Client: Which surface of PqqA binding protein does this 66-residue minibinder cover?

Target: MAGPRHISVSEASRPVLPRHAKLKYDETREVWVILAPERVLAPDEIAVEVLQLCNGERSVGDVSDQLAAKYAAPREAILTDVIAMLQDLADKGFLTEAREKTS

Starting binder: PPAELLSPAERRERFLRRLRAAANMKVLELPPGFPLSPAAYDNLDAFWDSPIYQAMLDEGLRRLRA

Modelled complex:
Amino acid sequence: MAGPRHISVSEASRPVLPRHAKLKYDETREVWVILAPERVLAPDEIAVEVLQLCNGERSVGDVSDQLAAKYAAPREAILTDVIAMLQDLADKGFLTEAREKTS
Amino acid sequence: PPAELLSPAERRERFLRRLRAAANMKVLELPPGFPLSPAAYDNLDAFWDSPIYQAMLDEGLRRLRA
């Protein structure tokens, strides 16, 4: 399939929004949005919580660990659903893999 | 306000349910003819603050809530 270029999201991935996309709380409209030049996404508050943990340094596994601890919930269930959410974003072009640190 | 009224188990259940539903996030495509110049990509914050983009965002959010 010669579809969109994408990352495959796994437990080891360190996802981050690409440079051309921005997760922003719009104070005037009191909503979270993901802004891009040609598109806008309206994330649910739970999706925002996940994306705020995706800083390019945390693996998806790390994100899932933190959420599991916070909600006292099964890590594997969270991991499965976090991967699904992030893969959907990656397929839409709203997620990329963090570059290796050079600092 | 209801999060403070939920038990820990209720917060967990709500979180898991909403996380499961978070895939297939709704996307609003902006009107055609909006491809940015390469220079706009170098200054996206200014572009996102522009009146034109803000008007399109207002319309997009209105349509998403409809």

Consultant: It covers a largely hydrophobic patch on the target's helices and the neighboring strands and loops. The binder's first helix lies on the patch, a loop pairs with a strand edge, and the later helices rest against the strands. All structures and outcomes here are computed predictions, plausible but not measured.

Client: How does a design with Arg14Lys, Phe47Ile and Leu57Glu compare with the start, our reference?

Consultant: It ranks lower and is dropped. In helix 4, Leu57 rests against target Arg29 and Val40, whereas glutamate pairs with target Lys24 but sits near the negative Asp26, a plausible cost. Position 14 also loses its salt bridge to target Glu45, while 47 has no lasting contact either way.

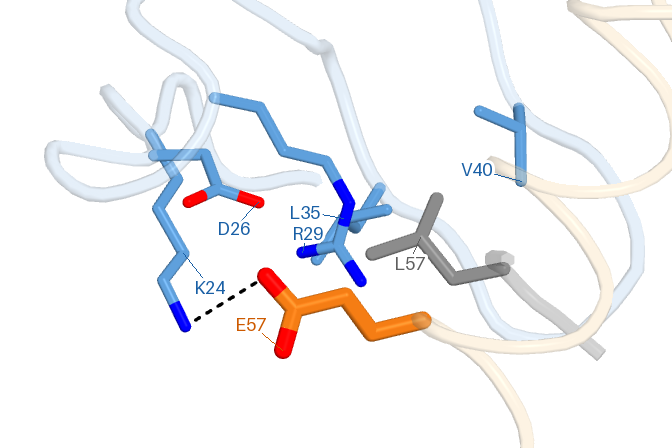
Leu57Glu, with the old side chain gray, the new one orange, and target residues including Lys24, Asp26 and Val40 blue. These views use one predicted model apiece and draw its polar contacts as dashes; the description keeps to bonds found in a majority of the models.

Client: And Arg14Lys alone?

Consultant: It ranks about level, so the reference stands. Lysine preserves the salt bridge from helix 1 to target Glu45, suggesting that the previous setback involves the other mutations.

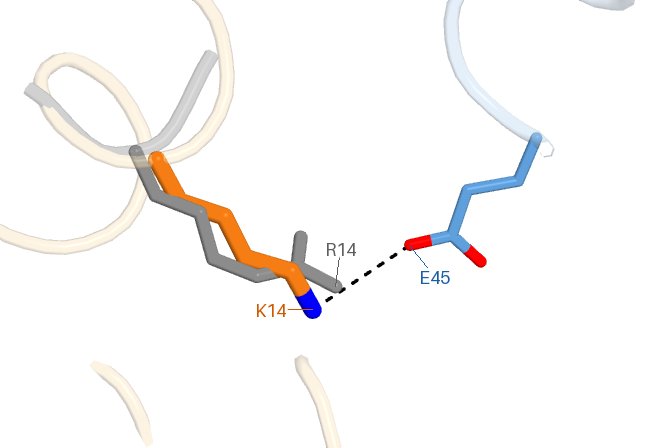
Arg14Lys beside target Glu45.

Client: What about Tyr53Met?

Consultant: It is computed to be neutral and is not kept. Tyr53, in helix 4, touches target Leu35 and hydrogen-bonds to the Ala36 backbone. Methionine does neither, but new contacts from binder Tyr41 may compensate.

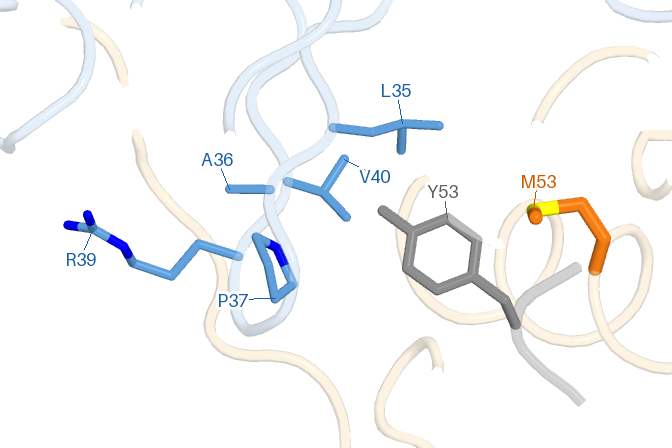
Tyr53Met near target Leu35, Ala36 and Pro37.

Client: What do Leu36Gln, Phe47Met and Leu61Met do together?

Consultant: Predicted binding hardly moves, and none is adopted. Loop position 36 trades contact with target Pro37 for a hydrogen bond to Glu38. Met47 finds no stable partner, and Met61, like leucine, only grazes the target.

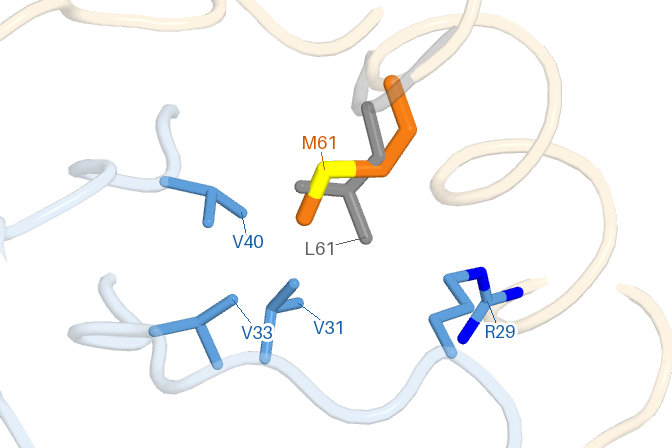
Leu61Met near target Arg29, Val31 and Val33.

Client: How about Leu28Tyr, Leu30Phe and Ala66Gln?

Consultant: This design ranks far higher and becomes the reference. Loop positions 28 and 30 keep their backbone hydrogen bonds to target Val40 and Glu38. Both rings now lie against Val40, and Phe30 also reaches target Pro37. Broader coverage of the strand edge probably helps, as Gln66 makes no lasting contact, but no mutation is isolated.

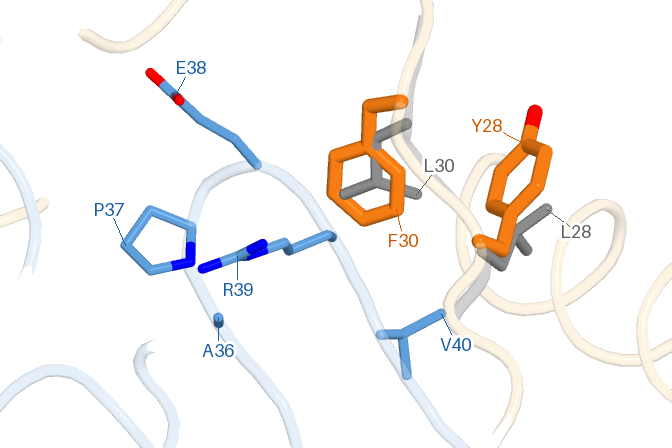
Leu28Tyr and Leu30Phe along target residues Ala36 to Val40.

Client: What happens with Trp48Tyr?

Consultant: It is predicted to strengthen binding and is carried forward. Tyrosine, in helix 3, retains tryptophan's contacts with target Lys22, Leu35, Ala36 and Pro37, and adds a hydrogen bond to the target's His20 backbone. Either that bond or the smaller ring could be responsible.

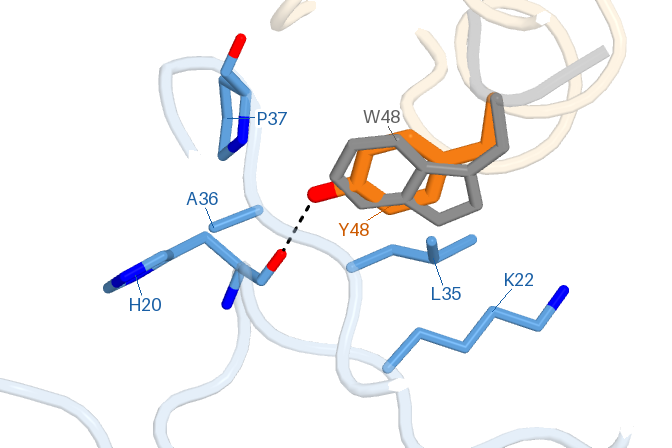
Trp48Tyr among target His20, Lys22, Leu35 and Pro37.

Client: And Asn24Lys?

Consultant: The ranking is essentially unchanged, so asparagine stays. Either loop residue only brushes target Asp88, and the added charge forms no salt bridge.

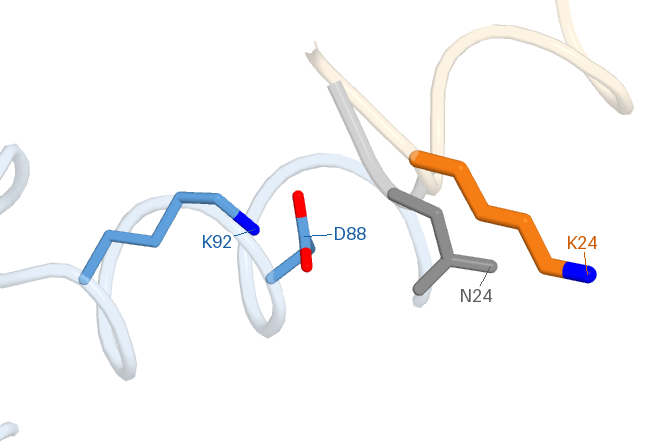
Asn24Lys near target Asp88 and Lys92.

Client: How does Tyr53Leu fare?

Consultant: It is computed to be unfavorable, so tyrosine remains. Leucine still touches target Leu35 but gives up Pro37 and the hydrogen bond to Ala36. Methionine loses that bond without penalty in the earlier background, so leucine's branched shape may matter, though the contacts don't settle it.

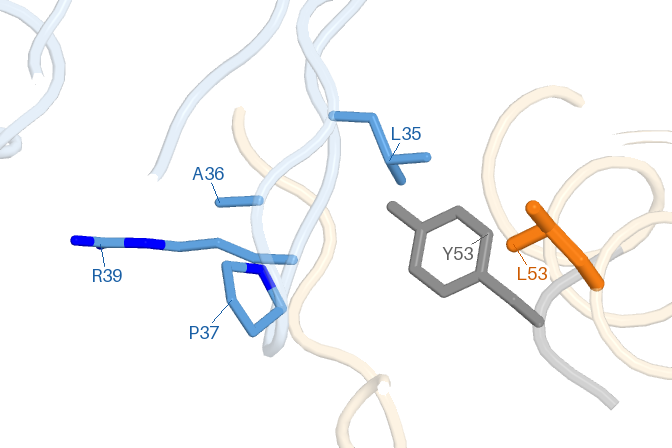
Tyr53Leu beside target Leu35, Ala36 and Pro37.

Client: What of Leu16Arg with Phe47Tyr?

Consultant: The pair ranks higher and joins the reference. In helix 1, position 16 shifts from target Ala73 to Ile78. In helix 3, Phe47 merely skims target Pro37, whereas tyrosine settles against it and hydrogen-bonds to its backbone, presumably through the added hydroxyl. Binder Arg20 loses its salt bridge to target Asp81, and neither mutation can take sole credit for the net gain.

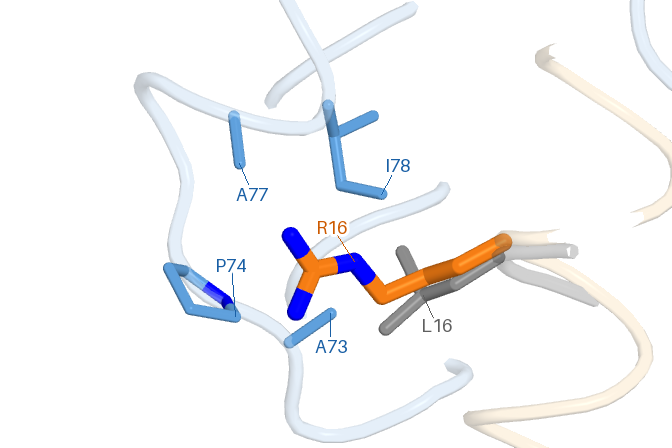
Leu16Arg near target Ala73 and Ile78.

Client: And Tyr48Phe with Ile52Ala?

Consultant: They are computed to make little difference and are set aside. Phe48 loses the hydrogen bond to target His20 and contact with Pro37, but still meets Lys22, Leu35 and Ala36. Position 52 stays off the interface. This hints that tyrosine's advantage over tryptophan owes more to ring size than to the hydroxyl.

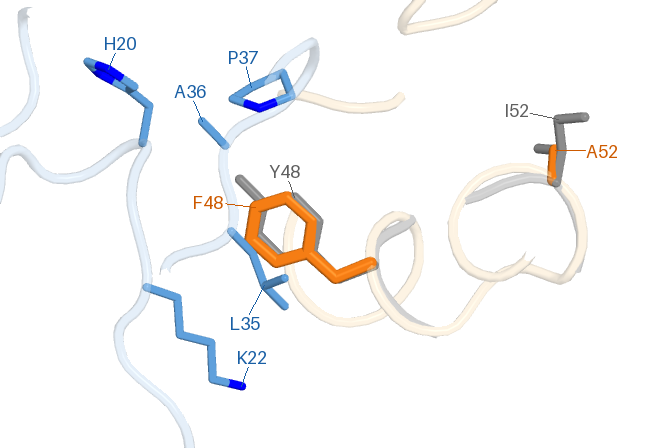
Tyr48Phe and Ile52Ala with target His20, Lys22 and Leu35.

Client: What comes of Val27Leu, Asp45Phe and Asp58Pro?

Consultant: They are predicted to weaken binding greatly, and the reference holds. Leu27 keeps valine's partners, but the salt bridges from binder Asp45 to target Lys22 and binder Asp58 to target Arg29 disappear. Proline may also distort helix 4. The Lys22 bridge also vanishes in the neutral Tyr53Met design, so that loss alone is an unlikely explanation.

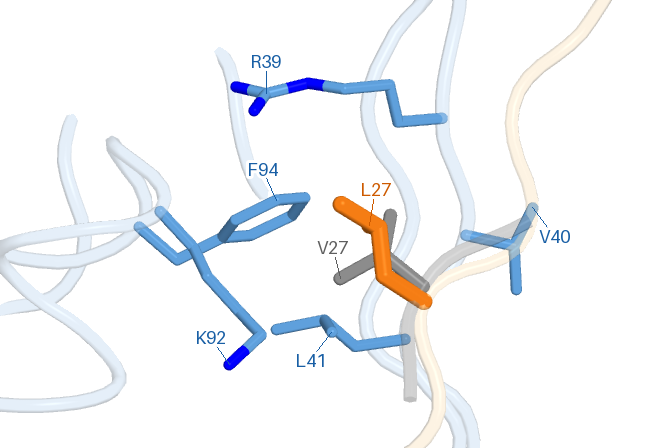
Val27Leu among target Arg39, Leu41, Lys92 and Phe94.

Client: How about Tyr53Ala, Leu57Ala and Leu61Ile?

Consultant: That design ranks far lower and is discarded. The alanines give up most of the packing against target Leu35 and Val40, along with the hydrogen bond to Ala36. Ile61 keeps leucine's contacts and adds target Asp26. Stripping two large side chains from this face of helix 4 is the likely cost.

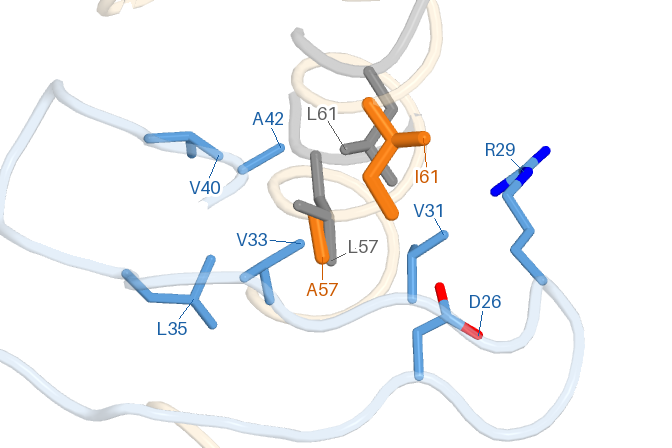
Leu57Ala and Leu61Ile near target Arg29, Val33, Leu35 and Val40.

Client: What do Arg14Phe, Leu57Tyr and Gly60Arg give?

Consultant: The combination is computed to be unfavorable and is not retained. Phe14 cannot form the salt bridge to target Glu45, and binder Arg18 loses its own bridge there. Tyr57 keeps target Leu35 and Val40 and hydrogen-bonds to Asp26, but leaves Arg29. Arg60 finds no steady partner. The lost charge pairs may outweigh the new bond.

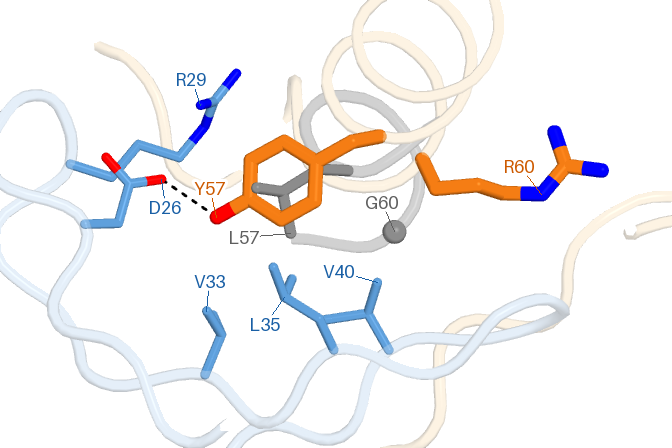
Leu57Tyr and Gly60Arg near target Asp26, Leu35 and Val40.

Client: And Phe15Gly?

Consultant: It is predicted to weaken binding sharply, so phenylalanine stays. The ring nestles among target Ile46, Leu67, Tyr71 and Ile78, while glycine scarcely reaches Ile46, and neighboring binder residues lose contacts too. Glycine probably leaves this hydrophobic pocket empty and may loosen helix 1.

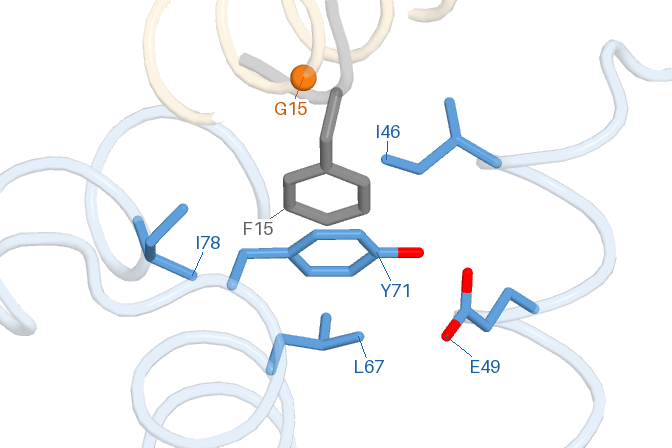
Phe15Gly among target Ile46, Leu67, Tyr71 and Ile78.

Client: Where does Tyr53Val with Gln54Trp rank?

Consultant: Much lower, leaving the reference unchanged. Val53 loses hold of target Leu35, Ala36 and Val40. Trp54 leans on target Thr28 and Arg29 and keeps the backbone hydrogen bond to Arg29, but lacks glutamine's side-chain bond. Binder Tyr47 also leaves target Pro37. Short, branched valine may suit this helix poorly, although either mutation could contribute.

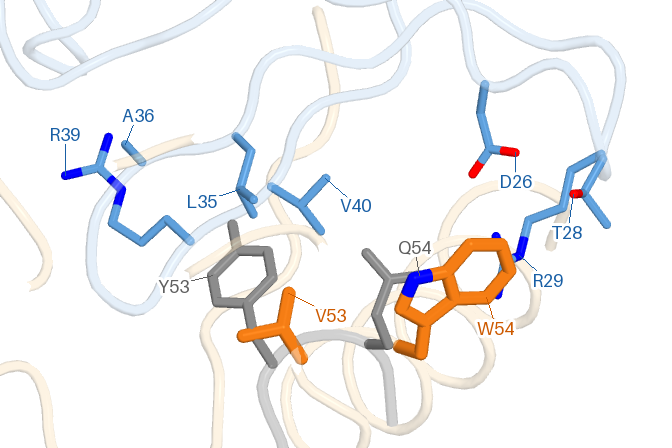
Tyr53Val and Gln54Trp near target Thr28, Arg29, Leu35 and Val40.

Client: What does Glu29Asp do?

Consultant: It ranks about the same, and glutamate is retained. The shorter loop residue packs less against target Arg39 but keeps the salt bridge, so either length seems adequate.

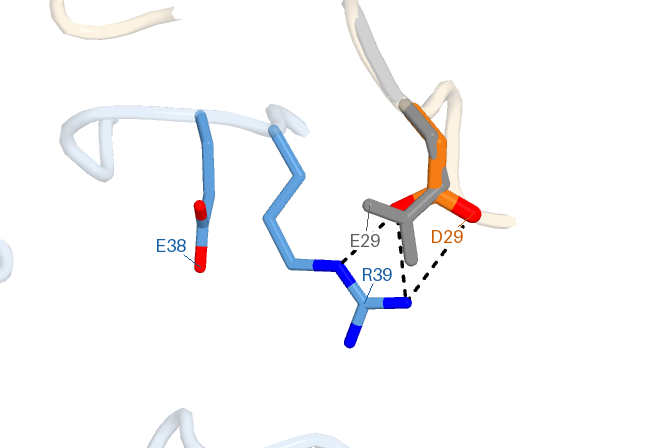
Glu29Asp beside target Glu38 and Arg39.

Client: Which design is best overall?

Consultant: The one carrying Leu16Arg, Leu28Tyr, Leu30Phe, Phe47Tyr, Trp48Tyr and Ala66Gln. It ranks far higher than the start, and its interface is predicted with confidence.

Its sequence: PPAELLSPAERRERFRRRLRAAANMKVYEFPPGFPLSPAAYDNLDAYYDSPIYQAMLDEGLRRLRQ

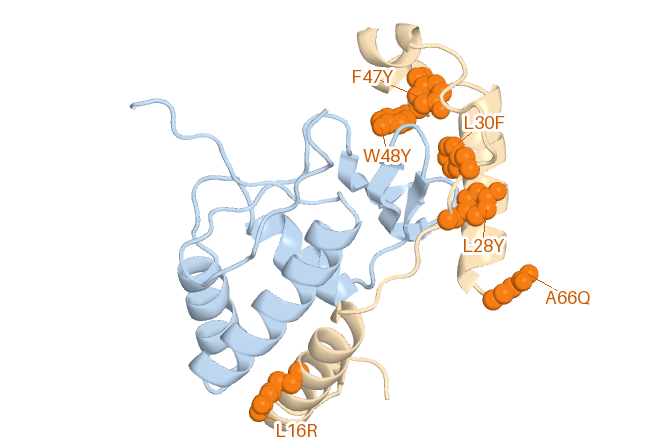
The final complex, with the target pale blue, the binder pale orange and side chains that differ from the start as orange spheres.

Client: So what does this target want from a binder?

Consultant: The predictions favor a large hydrophobic side chain at binder position 15, filling the pocket among the target's helices. Along the strand edge they favor backbone pairing with aromatic rings at 28 and 30, judged together. Around target Pro37 they favor a single aromatic ring at 48 and tyrosine at 47, the latter assessed only alongside Arg16. Binder Tyr53 and Leu57 cover target Leu35 and Val40, though methionine is tolerated at 53 in the starting background.

Complementary charges border these contacts: positive binder residues at 14 and 18 face target Glu45, and negative ones at 29 and 58 face target Arg39 and Arg29. The predictions disfavor glycine at 15 and leucine at 53. On the weaker evidence of combined mutations, they also argue against small side chains at 53 and 57, an acid at 57, losing the charge at 14, and proline within helix 4.